Q: A tyrosine flanked by two acidic residues sits on a strand of the target, 6,7-dimethyl-8-ribityllumazine synthase from Caulobacterales.

The target sequence is: MVEDKIRLLIVEARRYSGLSDALLQGAAQAIDAQGAEYDVITVSEAMQIPAAIALAEEAGHRPVGVRYDGFVALGVIIRGETYHSEVMANETARGLNDLSFGKRLAIGYGVVNVDEEDQAWTRARASEGDRGGKAAQQCLEIVGLKRQLLGLGR

The starting minibinder, 76 residues long, is: SKETEDFMKWRLLQVMGVDPDDILTVSYYIDGNHARIRYRLKSDPDKEYFLAMSIPLFDRLLKEFLKRKKKERKNQ

The two are predicted to dock like this:
């Protein structure tokens, strides 16, 4: 039994519930395949994801808090349906990068930014683009790299 | 059940920092391969919040929680 299982936090924006289900399915499959564990929290919009991750990281310092090894951001932004889609996509990516560099957090990026819903499905379905699964895999790779480079056994 | 509600309140404190006494309602449902905890707060009764995890994790953590509670009762 591995006592130091990797624990991830998935932060999902569920504006499009069916697409969010597809992204989550892919992410969950990838995490389960590596024997890792995860919790899922939900926010309203993709731009809230970086703040939610920052708060969850800070909350892990509480005596009873959960300390996550990494984070997976899941969301869908559709140009014709998401108000200010370019701003939301750019600021979400910027926020996630700031956390990755500034706080050295392992973050997988699974925010799909497309022009039309059909494009979103192609990227979200685990049987097709599997953007959620790829984001989880990216997160797990960075967690592994951190453990190697920093000598942190869990 | 009451034990399952106590478990969910404990888990919400751990992950979300929610004060158990601020919880107005709490329940869970199965959504695919996930257990989704649905809750409302006395401080914000009009908004619904969610915390989810895989069904195997939910079951394992619940089992561990119940073992700890049983041990605490024996030690009283």
């Amino acid at each position: 039994m591995v006592e130091d299982k990797i624990r991830l936090l998935i932060v999902e924006a569920r504006r499009y519930s069916g697409l969010s289900d597809a992204l989550l399915q892919g992410a969950a499959q990838a995490i389960d395949a590596q024997g890792a564990e995860y919790d899922v929290i939900t926010v309203s919009e993709a731009m809230q994801i970086p703040a939610a991750i920052a708060l969850a990281e800070e909350a892990g310092h509480r005596p009873v808090g959960v300390r996550y090894d990494g984070f997976v951001a899941l969301g869908v932004i559709i140009r014709g349906e998401t108000y200010h889609s370019e701003v939301m996509a750019n600021e979400t990516a910027r926020g996630l990068n700031d956390l990755s560099f500034g706080k050295r957090l392992a973050i997988g990026y699974g925010v799909v930014n497309v022009d039309e819903e059909d494009q979103a499905w192609t990227r979200a379905r685990a049987s097709e683009g599997d953007r959620g699964g790829k984001a989880a895999q990216q997160c797990l790779e960075i967690v592994g790299l951190k453990r190697q480079l920093l000598g942190l056994g869990r | 059940s009451k034990e399952t509600e106590d478990f969910m309140k404990w888990r919400l404190l751990q992950v979300m920092g929610v004060d158990p006494d601020d919880i107005l309602t709490v329940s869970y449902y199965i959504d695919g391969n996930h257990a989704r905890i649905r809750y409302r707060l006395k401080s914000d009764p009009d908004k619904e919040y969610f915390l989810a995890m895989s069904i195997p994790l939910f079951d394992r953590l619940l089992k561990e929680f119940l073992k700890r509670k049983k041990k605490e009762r024996k030690n009283q």

How do the two meet?

A: Every structure and outcome here is computed by comparing predicted interfaces, and none is measured. The tyrosine is target Y38, contacted by binder H34 and S54. Its neighbours E37 and D39 form salt bridges with binder R60 and R11, respectively. Binder A52 pairs backbone to backbone with target V40, while the binder's first helix meets the target loop from R62 to V66.

Q: Each trial starts from the incumbent, the best design so far. Is predicted binding enhanced by L13→V?

A: No, diminished. In the binder's first helix, L13 rests against target V64 and hydrogen-bonds through the backbone to target R62. Valine loses that bond and only grazes V64, probably because it is too short to reach the loop well.

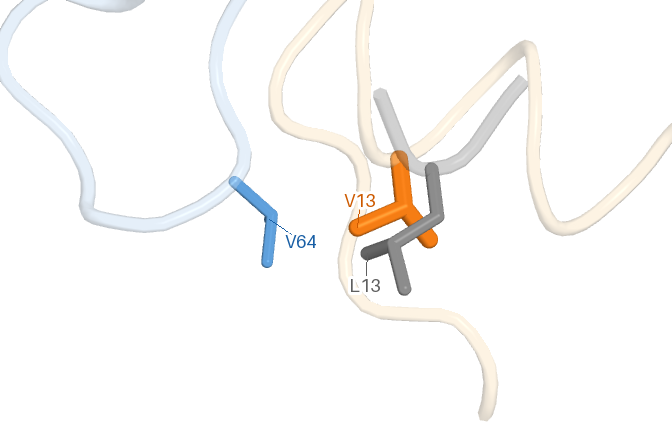
L13→V beside target V64, with the old side chain gray, the new one orange and target residues blue. Dashes in these pictures mark polar contacts in a single prediction; some don't hold up in repeat predictions, and the text doesn't count them.

Q: Up, down or flat: modelled binding after L51→F?

A: Down. On the binder's third strand, L51 only skims target D39, V40 and I41, whereas phenylalanine presses against them. Elsewhere, binder R36 loses its salt bridge to target E12. The ring may gain its contacts by shifting the surrounding fit.

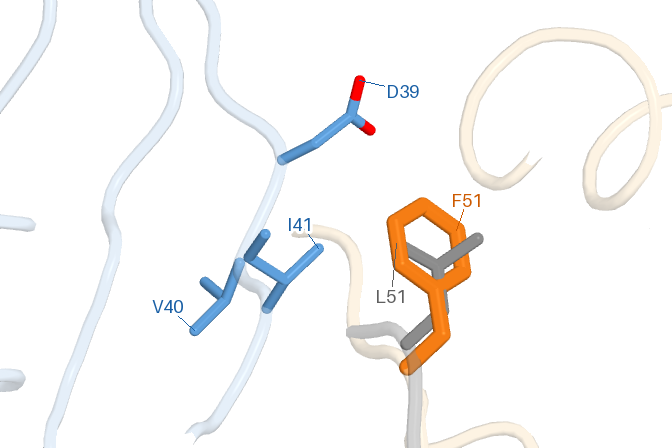
L51→F beside target D39, V40 and I41.

Q: Does V15→H reduce the binder's predicted hold on the target?

A: Yes, greatly. V15, in the first helix, lightly brushes target D39, I41, R62, V66 and Y68. With histidine, no reliable bound arrangement emerges. Those surrounding residues suggest a confined space, poorly suited to a larger, polar ring.

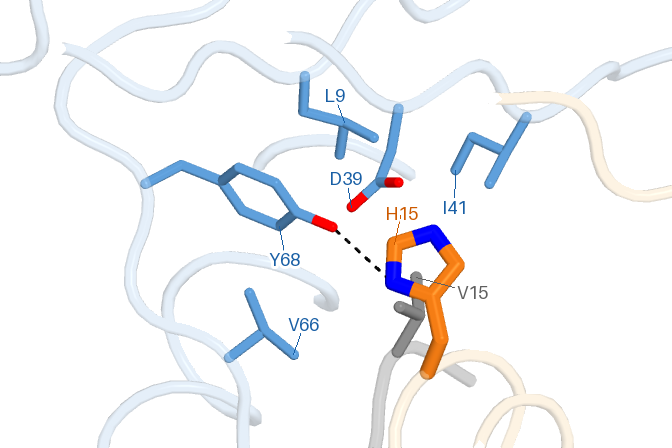
V15→H among target L9, D39, I41, V66 and Y68.

Q: Give a verdict on Q14→E: tighter, looser or the same?

A: Tighter, as predicted, so E14 enters the incumbent. Q14, in the first helix, has a backbone hydrogen bond to target R62 and touches V66. Glutamate instead lies along target V64, G65 and V66. Binder S54 gains a backbone bond with target Y38, and binder M53 and L57 gain contact with target D39 and R7, respectively. Binder D31 leaves the like-charged target D21, although the R36 bridge to target E12 is lost. The benefit may come from the whole binder settling differently.

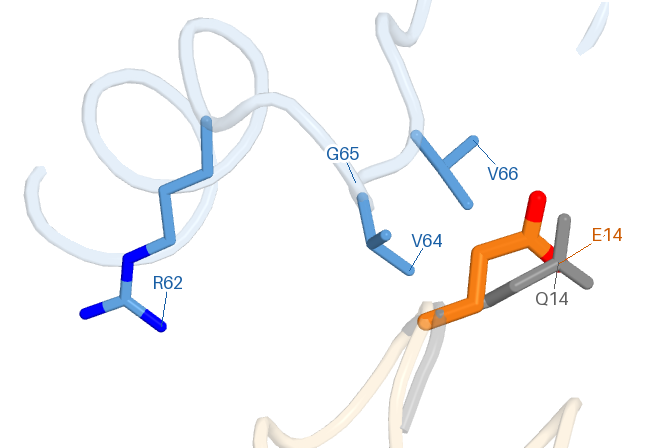
Q14→E beside target R62, V64, G65 and V66.

Q: I'm deciding whether to order S54→F. Is it predicted to bind better or worse than the incumbent?

A: Far worse. S54, on the third strand, sits against target Y38 and pairs with its backbone. The phenylalanine variant cannot be placed with confidence. Backbone pairing needs a close approach, which a bulky ring plausibly blocks.

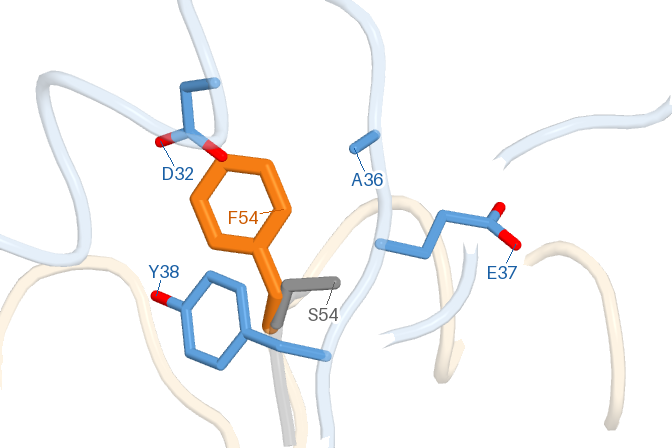
S54→F laid onto the incumbent's pose, near target D32, A36, E37 and Y38.

Q: Should I expect M53→L to leave binding intact, or alter it?

A: Expect it to become much worse. M53, also on the third strand, lies against target D39, which leucine hardly reaches. Binder S54 loses its backbone bond to target Y38, and E14 slips off target G65 and V66. Both side chains are hydrophobic, so methionine's slender, flexible shape seems to matter.

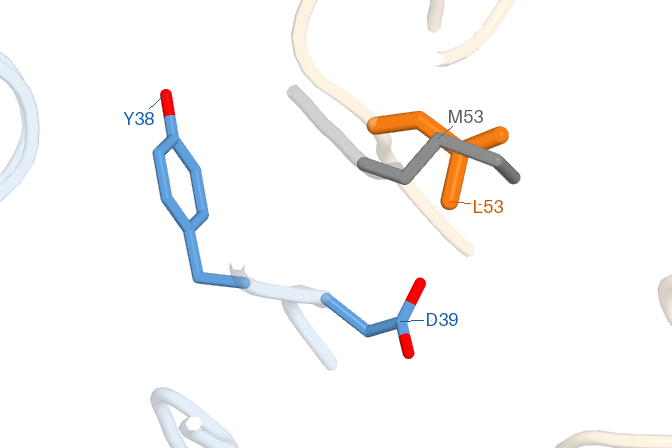
M53→L beside target Y38 and D39.

Q: Is predicted binding enhanced by V15→E together with A52→V?

A: No, sharply diminished. In the incumbent, V15 sits near target D39 and I41, and A52 pairs with target V40. The variant has no dependable pose. Glutamate might repel D39, or the branched valine might crowd the paired strands, but this trial cannot separate the two changes.

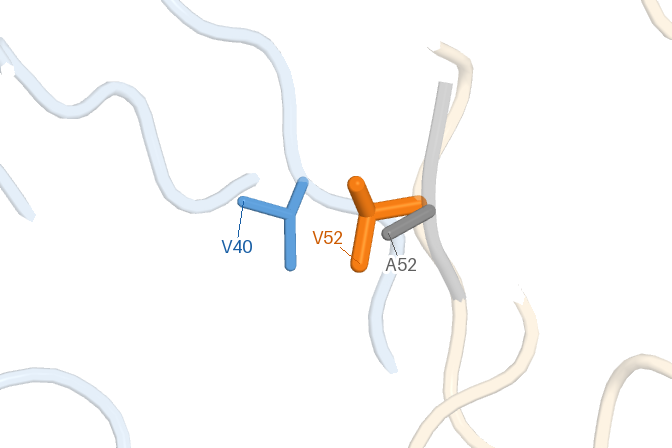
A52→V laid onto the incumbent's pose, beside target V40.

Q: Is modelled binding up, down or flat after V15→I?

A: Far down. Isoleucine turns valine's light touches on target D39 and V66 into firm contact. However, binder M53 parts from target D39, L57 parts from target R7, and S54 loses its backbone bond to target Y38. One extra carbon appears enough to wedge the surfaces apart.

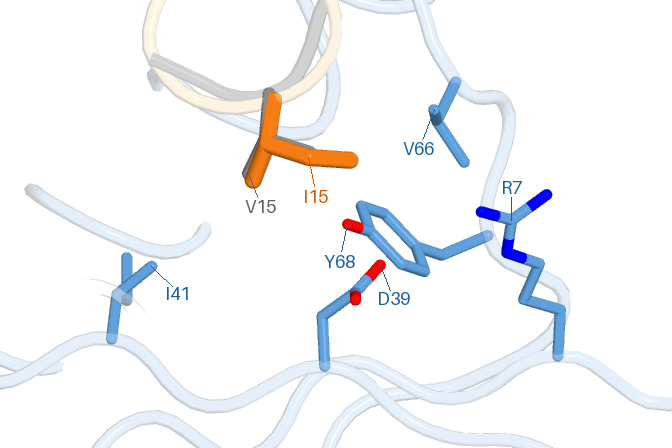
V15→I among target R7, D39, I41, V66 and Y68.

Q: Does R11→K weaken the hold on the target?

A: Yes, the predicted hold is much weaker. R11, in the first helix, forms a salt bridge with target D39 despite lying near the positive target R7. Lysine keeps the charge, yet yields no trustworthy complex. Arginine's longer reach and broad hydrogen-bonding tip may be needed here.

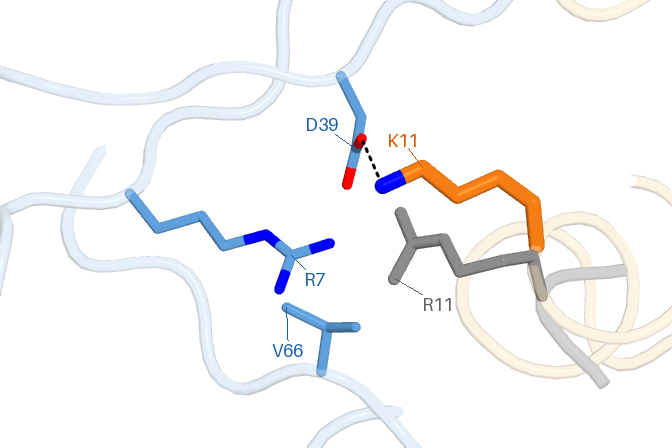
R11→K near target R7, D39 and V66.

Q: What is the verdict on A52→M: tighter, looser or the same?

A: About the same in the prediction, so A52 stays. Methionine preserves both the backbone bond and the contact with target V40. Binder R60 picks up target K5, and binder R36 moves away from the like-charged target R14. Position 52 seems to work mainly through its backbone.

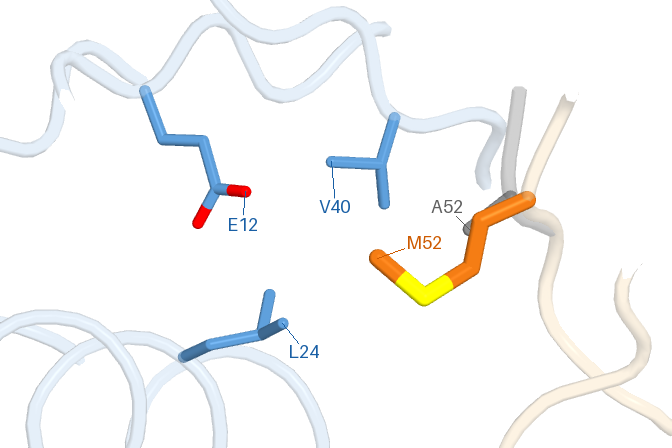
A52→M near target E12, L24 and V40.

Q: If I order M53→Y combined with R60→Q, should I expect better or worse binding than the incumbent's?

A: Expect far worse. M53 contacts target D39, and R60, in the second helix, bridges to target E37. With both replaced, the binder's placement becomes uncertain. Tyrosine may be too bulky and glutamine gives up the charge, but neither change can be blamed alone.

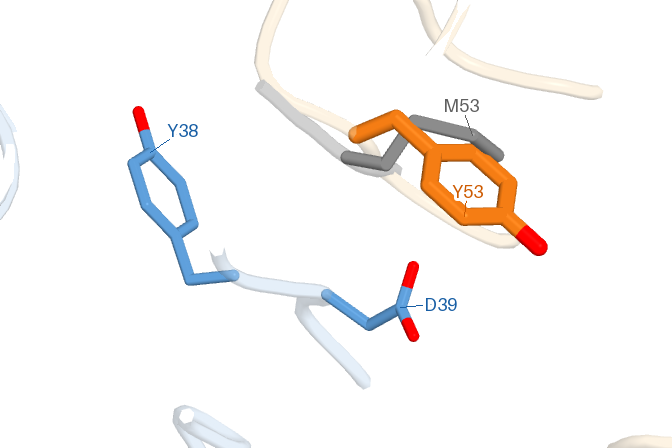
M53→Y laid onto the incumbent's pose, beside target Y38 and D39.

Q: Does R60→K leave predicted binding intact, or alter it?

A: It alters it for the worse. Lysine keeps the bridge to target E37 and avoids arginine's closeness to target R7. Yet binder M53 loses target D39, S54 loses its backbone bond to target Y38, and D31 returns toward target D21. Binder R36 regains target E12, apparently without compensating. Arginine may help keep the strands aligned.

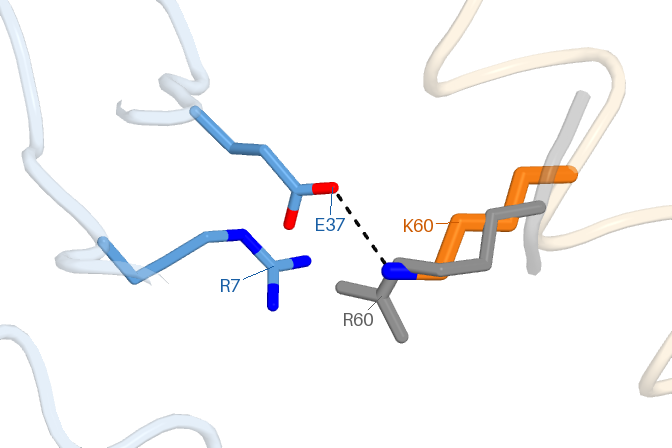
R60→K near target R7 and E37.

Q: Is computed binding enhanced by L57→W?

A: No, diminished. From the second helix, tryptophan contacts target R7 and E37 just as leucine does. Binder R60 moves clear of R7, but the S54 backbone bond to target Y38 disappears and binder D31 approaches target D21. The large rigid ring may nudge the strand out of place.

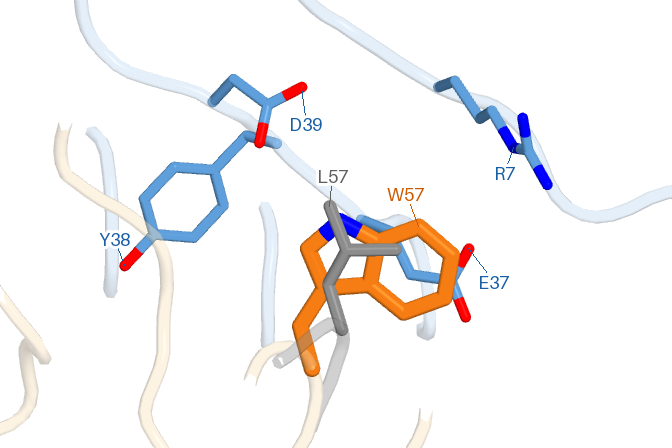
L57→W near target R7, E37, Y38 and D39.

Q: Up, down or flat: predicted binding after E14→D?

A: Down, by a lot. Glutamate lies along target V64, G65 and V66, while the shorter aspartate scarcely meets them. Again S54 loses its bond to target Y38 and D31 nears target D21, even as R36 recovers target E12. Since the charge is unchanged, reach is the likely difference.

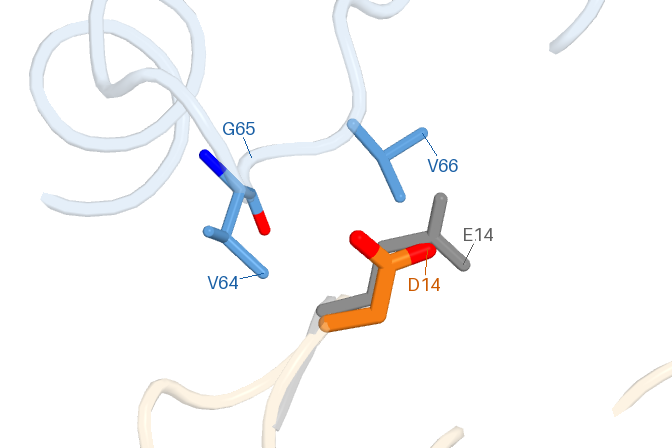
E14→D beside target V64, G65 and V66.

Q: Does N33→M reduce how well the binder holds on?

A: No, the predicted hold becomes firmer, and M33 joins E14 in the incumbent. In the loop between the binder's first two strands, N33 makes only glancing contact with target A28, D32 and Y38. Methionine settles against A28, Q29 and D32 on the target helix. Its longer nonpolar chain probably covers surface that asparagine leaves open, and the other contacts persist.

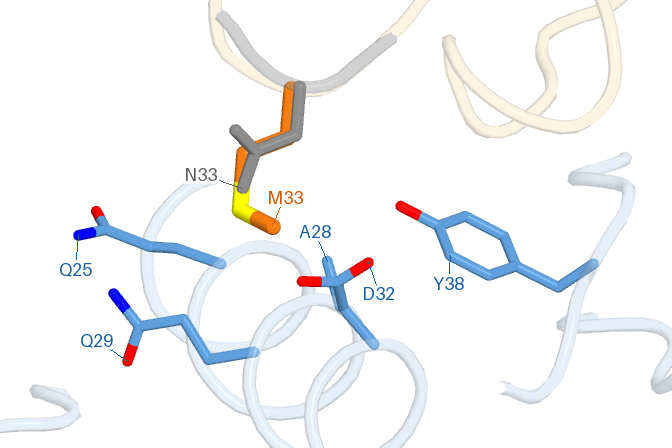
N33→M near target Q25, A28, Q29, D32 and Y38.

Q: Tighter, looser or the same with V15→L?

A: Much looser, by prediction. Valine fits lightly between the target's D39 strand and V66 loop, whereas leucine leaves no convincing bound pose. Alongside histidine and isoleucine, this points to a size limit that hydrophobic character cannot overcome.

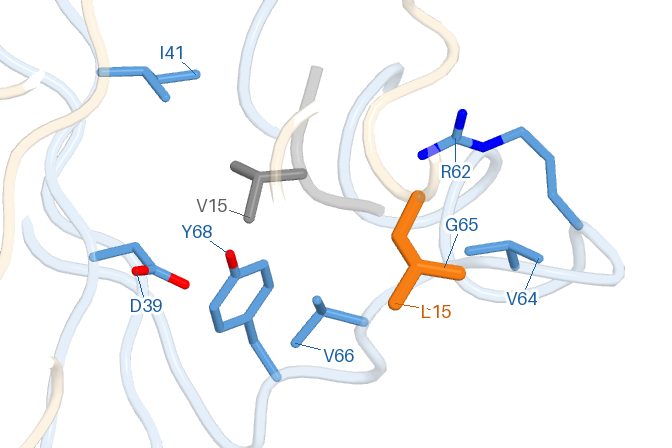
V15→L laid onto the incumbent's pose, among target D39, I41, R62, V66 and Y68.

Q: I'm considering ordering V18→A with L57→K. Is predicted binding better or worse than the incumbent's?

A: Better, and both changes are kept. Binder position 18, in a loop, has no lasting target contact with either residue. At 57, leucine's contacts with target R7 and E37 give way to lysine's salt bridge with target D39 and hydrogen bond to the Y38 backbone. Binder R36 regains target E12 and R11 clears target R7, while M53 loses target D39, M33 loses target Q29, and D31 nears target D21. Lysine plausibly suits this acidic strand, but neither change is tried alone, so the credit belongs to the pair.

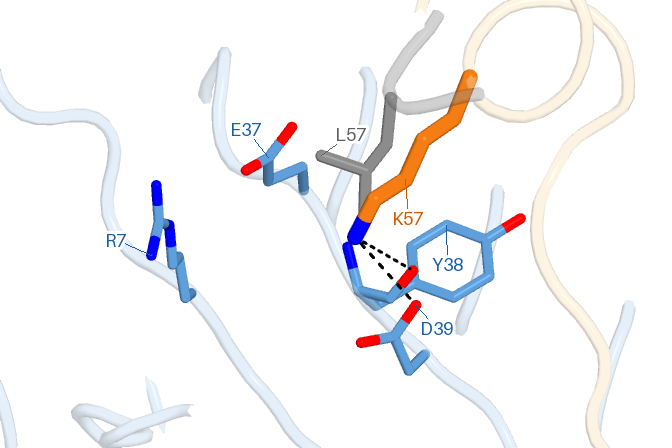
L57→K near target R7, E37, Y38 and D39.

Q: Which design comes out best overall?

A: The one carrying Q14→E, V18→A, N33→M and L57→K. It is predicted to bind far better than the start, with a confidently modelled interface.

Its sequence is: SKETEDFMKWRLLEVMGADPDDILTVSYYIDGMHARIRYRLKSDPDKEYFLAMSIPKFDRLLKEFLKRKKKERKNQ

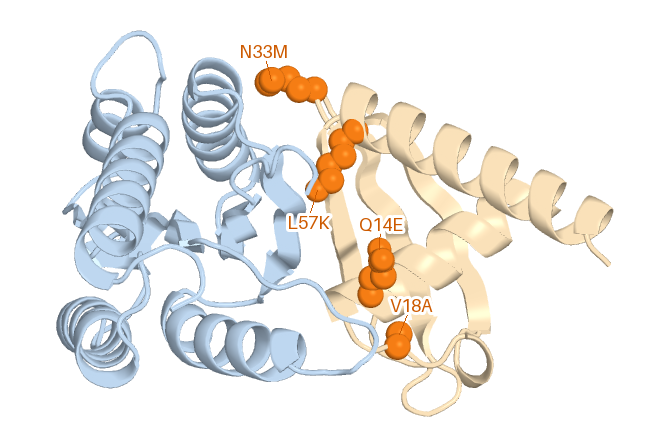
The whole final complex, with the target pale blue, the binder pale orange and side chains that differ from the start as orange spheres.

Q: What does this target want from a binder?

A: The predictions favor close backbone pairing with the target strand from E37 to I41, supported by positive side chains. Binder R11 and K57 meet target D39, and R60 meets target E37, with arginine preferred over lysine at 11 and 60. Binder position 52 pairs with target V40 and accepts alanine or methionine. Binder H34 against target L24 and Y38, and M16 against target I41, also contribute contacts, though no trial varies them.

On either side, the predictions favor reach. Methionine at binder 33 covers the target helix, at Q25 and A28 in the final model. Leucine at 13 and glutamate at 14 outperform shorter relatives at the target loop, where both end up with backbone bonds to R62, and binder W10 and L13 rest on target V64.

They disfavor anything larger than valine at binder 15, leucine in place of M53, and the aromatic rings tried at 51, 54 and 57. Added local contact is a poor guide here when it comes at the cost of the pairing between strands.